Our target is an anti-sigma factor antagonist from Streptomyces, or possibly one domain of it.

Here is its sequence: MVTESARRPETLKVVTTATDGITVITVTGEIDQNSAPPLTGALQSAARGERPRIVVDMRQVTFIDSSGINDFLTARRDLAAAGGWLRLAGVPDRVLRILTIVGLDTVIGCYPSLRDALNAPDLSG

And here is our starting design, a helical minibinder of 66 residues: SPFDEIIAANLPPSARPPFRAFVEAEERGASPEEVRYLQRRFLRALGGDLRFLRRVFRAEEEEEEQ

Co-folded model of the target and the binder:
Amino acid sequence: MVTESARRPETLKVVTTATDGITVITVTGEIDQNSAPPLTGALQSAARGERPRIVVDMRQVTFIDSSGINDFLTARRDLAAAGGWLRLAGVPDRVLRILTIVGLDTVIGCYPSLRDALNAPDLSG
Amino acid sequence: SPFDEIIAANLPPSARPPFRAFVEAEERGASPEEVRYLQRRFLRALGGDLRFLRRVFRAEEEEEEQ
Repeated sequence: MVTESARRPETLKVVTTATDGITVITVTGEIDQNSAPPLTGALQSAARGERPRIVVDMRQVTFIDSSGINDFLTARRDLAAAGGWLRLAGVPDRVLRILTIVGLDTVIGCYPSLRDALNAPDLSG
Repeated sequence: SPFDEIIAANLPPSARPPFRAFVEAEERGASPEEVRYLQRRFLRALGGDLRFLRRVFRAEEEEEEQ
């Protein structure tokens, strides 16, 4: 039997914009192994250059699994190594609870809103 | 919380007691150090197995169907 997911056009929408030298990646839908490649690509593309600064707008994310969590952790490490940072904005309560219990929020800043994530001071840990 | 109960019900059995200890410490306002210690114990018992996440969201969806 072939996989059912190969038929759908997408379950994740990823839009990249920029504001004052900060890349904003807006994600809508479910983050899982099948849907992650557009997000992974956006994170990798935004990580190019010096001191890359990325906010992922999570307001419309409805699900995350281990592949999404690992992608964020990998991106955080790569961005920190390049002198930049990764922040998450507007994570819905259930998704945020998952991120909290696995400890992701202790290494990646989670902010209540996009505005808060964009305006937070740059602090080196 | 109701979501924490769904999480606990779908964890591997070995990870349930440390998960409950972690959540109980959060609820009683234990020190950040104690909460982190218990969280690390939970994550160690989980052993990097995050397959429970799909079960958690599936189980919640099924309960809403009723």

The site has two sides. On one, a target helix presents hydrophobic I98, I101 and V102 beside two arginines, R94 and R97. On the other, a loop carries aromatic F63 and acidic D65. Every structure and binding outcome you'll meet is computed rather than measured.

Trial 1 is L43F, and the predicted effect is a large drop in affinity. The binder's L43, in helix 3, rests against target V102. With phenylalanine there, the binder can't be placed reliably on the target. The ring may be too bulky for the space that leucine fills.

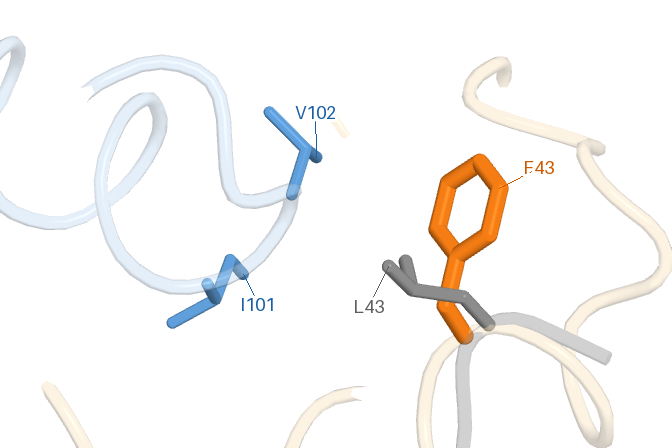
L43F near target I101 and V102, with the old side chain gray, the new one orange and target residues blue. These views use one predicted model apiece and draw its polar contacts as dashes; the description keeps to bonds found in a majority of the models.

Trial 2 pairs F22M with F52Y, and the modelled complex shows severely impaired binding. These binder phenylalanines, in helices 2 and 4, both touch target I101, and the variant has no convincing bound arrangement. Losing one ring could loosen the packing, and burying a hydroxyl on the other could be costly, but we can't separate the two.

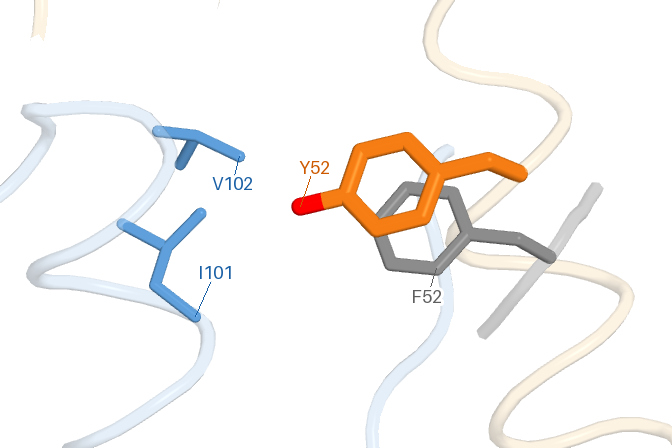
F52Y with target I101 and V102.

For D4E with Q39I, trial 3, predicted binding is much lower. In the binder, D4 of helix 1 forms a salt bridge with target R97, while Q39 of helix 3 hydrogen-bonds to the target backbone at T100 and I101. Glutamate keeps the charge, but an isoleucine side chain cannot make those hydrogen bonds. That is only a possible cause, since the variant's placement is uncertain.

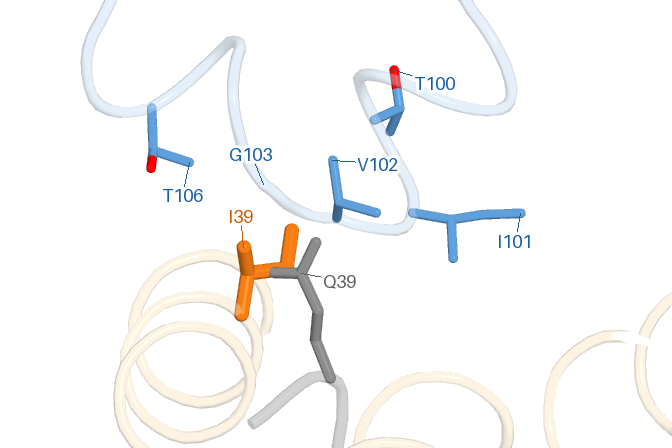
Q39I beside target T100, I101, V102, G103 and T106.

Trial 4 combines L43W and E60Q, and the prediction is strongly affinity-reducing. Again, no trustworthy complex emerges. Tryptophan puts an even larger ring where leucine meets target V102, which fits our crowding idea. But glutamine also removes the charge that binder E60, in helix 4, pairs with target R94.

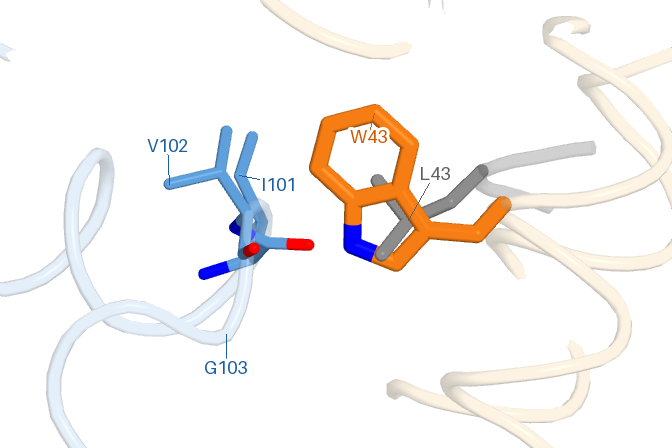
L43W with target I101, V102 and G103.

Trial 5 is E60D, and in predicted binding it improves on the starting design. Aspartate, like glutamate, lies against target R94 and forms a salt bridge with it. The side chain is one carbon shorter, but the contacts themselves don't explain the gain. We carry E60D forward.

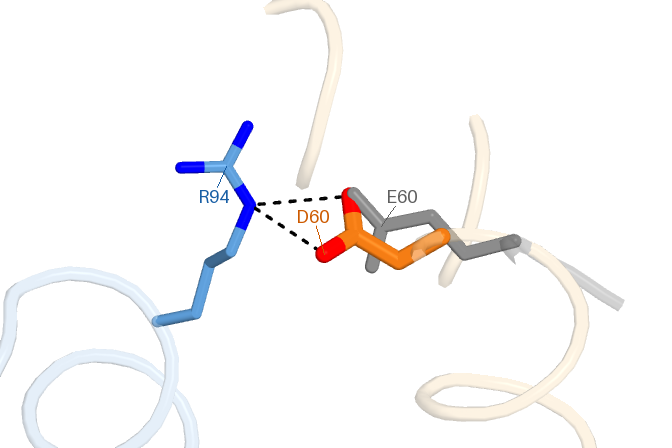
E60D next to target R94.

When you put in Q39H and L53I, as trial 6 does, predicted affinity rises. Binder H39 preserves the hydrogen bonding to the backbone of target T100 and I101. In helix 4, I53 keeps leucine's contact with target I98 but leaves D65. Meanwhile, binder L50 and F52 both reach target V102, while F22 leaves I101 and R54 loses a salt bridge to D32. Better packing around V102 may outweigh those losses, though neither mutation can claim the credit alone. Both join the best design so far.

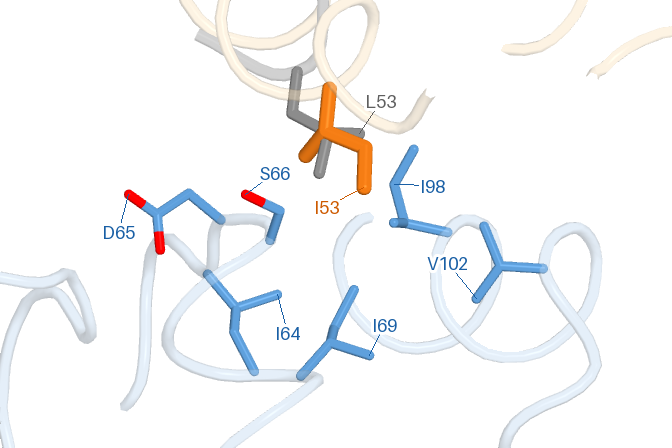
L53I among target D65, I69, I98 and V102.

In trial 7, the variant with L50P and F52I is predicted to lose a great deal of affinity. Binder L50 touches target S66 and V102, and F52 touches I101 and V102. After the mutations, there is no dependable complex to inspect. Proline may disturb helix 4, and isoleucine may lack the reach of the ring.

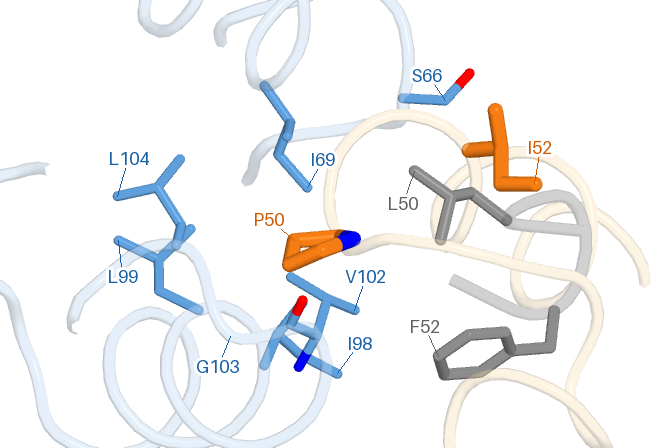
L50P and F52I, with the variant laid onto the earlier design's pose, near target S66, I69, I98 and V102.

Following F57I in trial 8, computed binding is badly impaired. Binder F57, in helix 4, spans the site, touching target F63, V95 and I98. Isoleucine gives up V95, and over in helix 1, binder I7 loses target I98. Perhaps a side chain that branches so close to the backbone changes how the helices sit on the target.

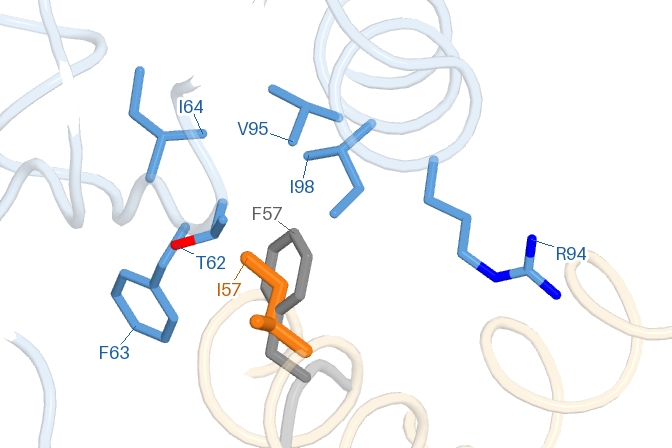
F57I with target F63, R94, V95 and I98.

For F3Q with E26S, trial 9, expected binding is far lower. Binder F3, in helix 1, lies across target R94, R97 and I98, whereas glutamine reaches only R97. In helix 2, serine gives up the salt bridge from E26 to target R97 and finds no lasting partner. Binder I7 and F52 also come away from target I101. Lost packing and lost charge pairing could both contribute.

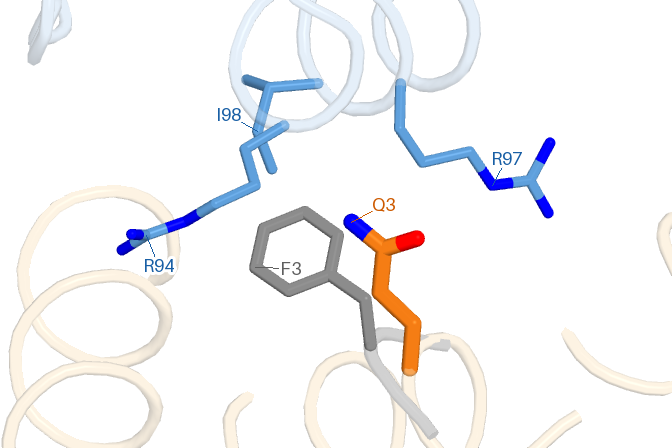
F3Q beside target R94, R97 and I98.

Trial 10 makes F3L alone, and the prediction reads affinity-reducing. Leucine still touches target R94 and R97 but misses I98, and binder F52 loses target I101. A new salt bridge from binder E64 to R94 evidently doesn't compensate. This suggests that position 3 needs the breadth of the ring as well as its hydrophobicity.

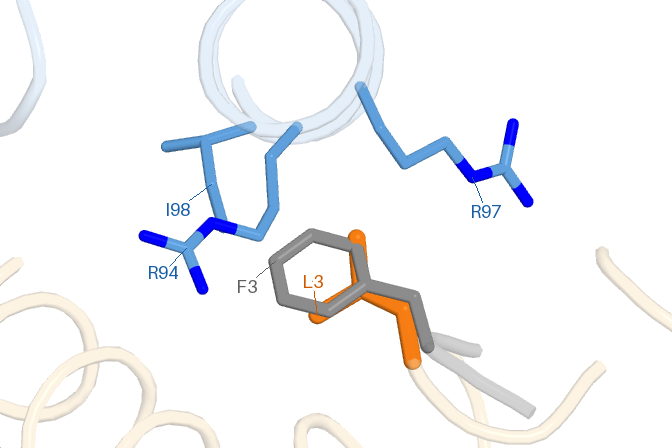
F3L with target R94, R97 and I98.

Trial 11 brings I53L and D60E, a long step backward in predicted binding from the best design so far. Both restore starting residues. Binder L53 touches target D65 again alongside I98, and E60 keeps the bridge to R94. Binder R54 regains target D32, while F52 loses V102. This fits the idea that covering V102 helps, although the longer side chain at position 60 may matter too.

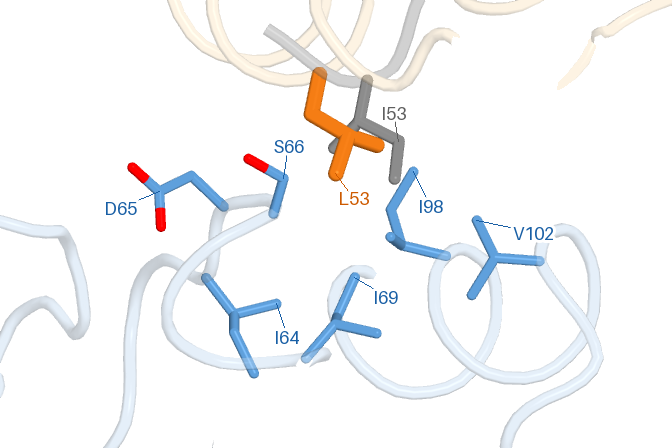
I53L among target D65, I69, I98 and V102.

Put F52W and F57Q into the binder, in trial 12, and modelled affinity falls steeply. Tryptophan retains target I101 and V102, but glutamine holds only F63, letting go of V95 and I98. Binder I53 picks up target F63, and I7 again loses I98. A polar amide may suit this hydrophobic patch poorly, but we can't rule out a cost from the larger tryptophan.

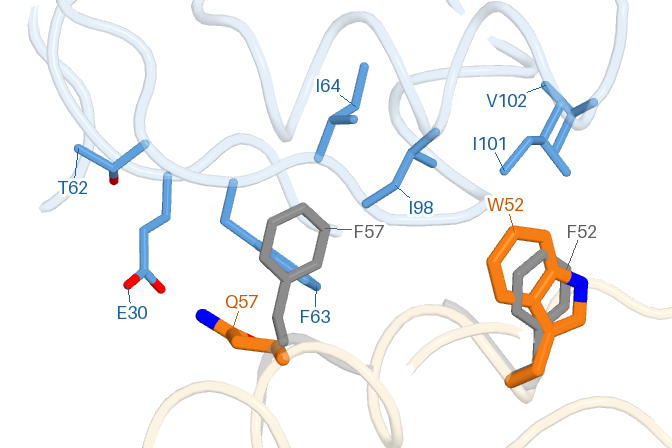
F57Q and F52W with target F63, I98, I101 and V102.

In trial 13, F57M with D60A is predicted to be an affinity-enhancing change. Methionine also holds only target F63, and alanine touches R94 without a salt bridge. So neither that bridge nor the reach from position 57 to V95 and I98 appears essential. Elsewhere, binder I53 gains target D65, R58 gains F63 and E64 gains R94, while F52 loses V102. Unlike in trials 8 and 12, binder I7 stays on I98. A flexible hydrophobic side chain and a small neighbour may let helix 4 settle differently, but the credit belongs to the pair. We keep both.

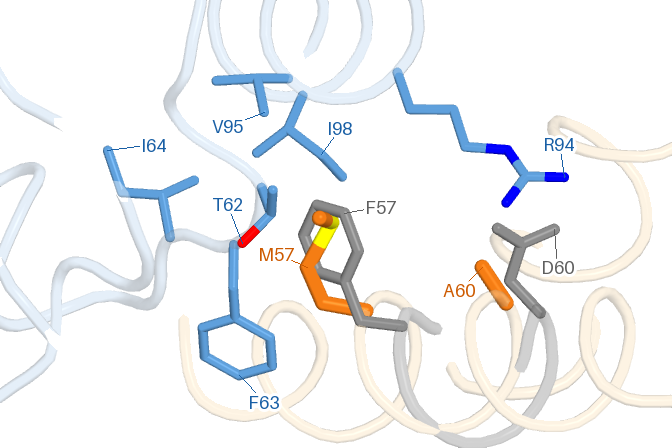
F57M and D60A near target F63, R94, V95 and I98.

Following D4E and L50M in trial 14, the complex shows much weaker predicted binding. Binder E4 still bridges to target R97. M50 keeps target S66 but loses V102, and binder F52 slips off I101. The lost hydrophobic contacts look the likelier cause, though the longer acid could also shift the binder.

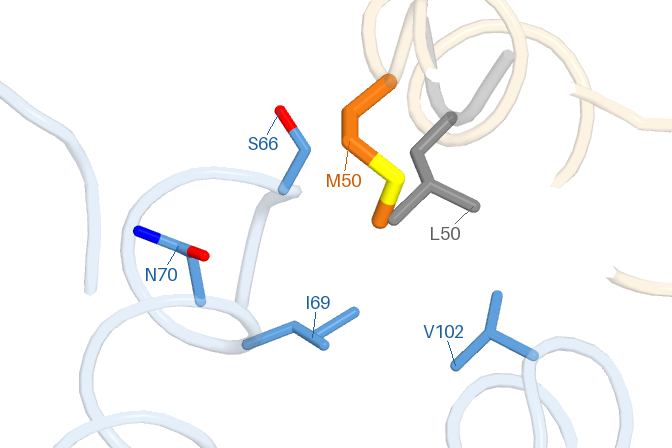
L50M with target S66, I69, N70 and V102.

For F3L with A60E, trial 15, computed binding is lower. Binder L3 again misses target I98. Glutamate at 60 only grazes target R94, which alanine rests against, and binder E64 loses its packing there too. Since F3L is unfavorable by itself in trial 10, we can't say how much A60E adds.

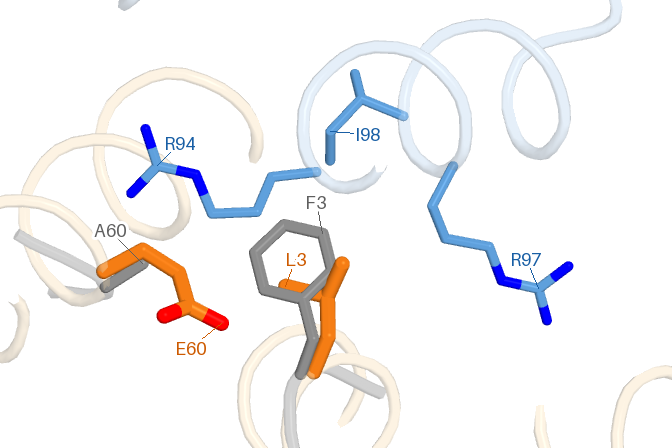
F3L and A60E beside target R94, R97 and I98.

Trial 16, R54K with M57Q, is a step back in predicted binding from the best design so far. In helix 4, lysine keeps arginine's salt bridge to target D65 and also leans against that residue, while glutamine still touches F63. The losses come further along the helix, where binder R58 leaves target F63, and A60 and E64 stop packing against R94. Either mutation might unsettle this stretch.

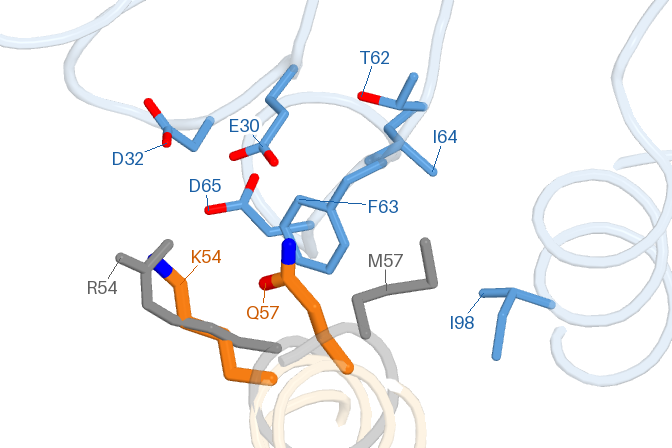
R54K and M57Q with target E30, D32, F63, D65 and I98.

So the overall best is the design from trial 13. Relative to the start, it carries Q39H, L53I, F57M and E60A, and it is predicted to bind far better, with a confidently modelled interface.

Here is its sequence: SPFDEIIAANLPPSARPPFRAFVEAEERGASPEEVRYLHRRFLRALGGDLRFIRRVMRAAEEEEEQ

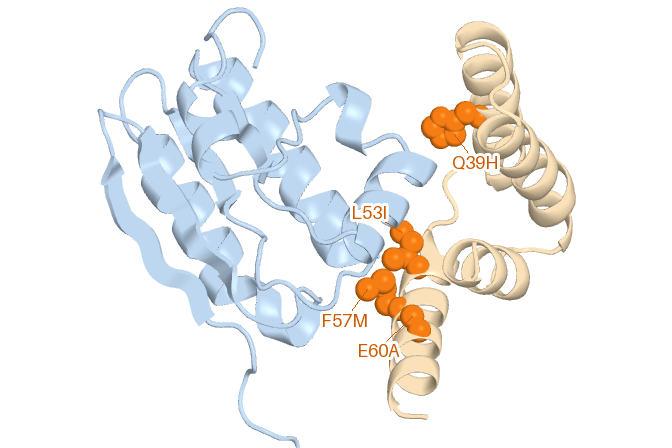
The whole final complex, with the target pale blue, the binder pale orange and the side chains that differ from the start as orange spheres.

What does this target want from a binder? The predictions favor well-fitted hydrophobic cover for its I98, I101 and V102. In the binder, that means phenylalanine at 3 and 52, leucine at 43 and 50, and isoleucine at 53, supported by I7, F19 and F42. Around that core, they favor a hydrogen-bond donor at binder position 39 for the target backbone, with histidine doing well alongside I53. The favored design also pairs charges: binder D4 and E26 with target R97, R54 with D65, R58 with E30, and E64 with R94. Facing target F63 and R94, the preferred combination is flexible methionine at 57 and small alanine at 60.

The clearest things to avoid, from single mutations, are phenylalanine at binder position 43, leucine at 3 and isoleucine at 57, and glutamate at 60 fares worse than the shorter aspartate. More tentatively, because they come from paired mutations, the predictions argue against glutamine at 57, losing the donor at 39, and the replacements tried at 50 and 52.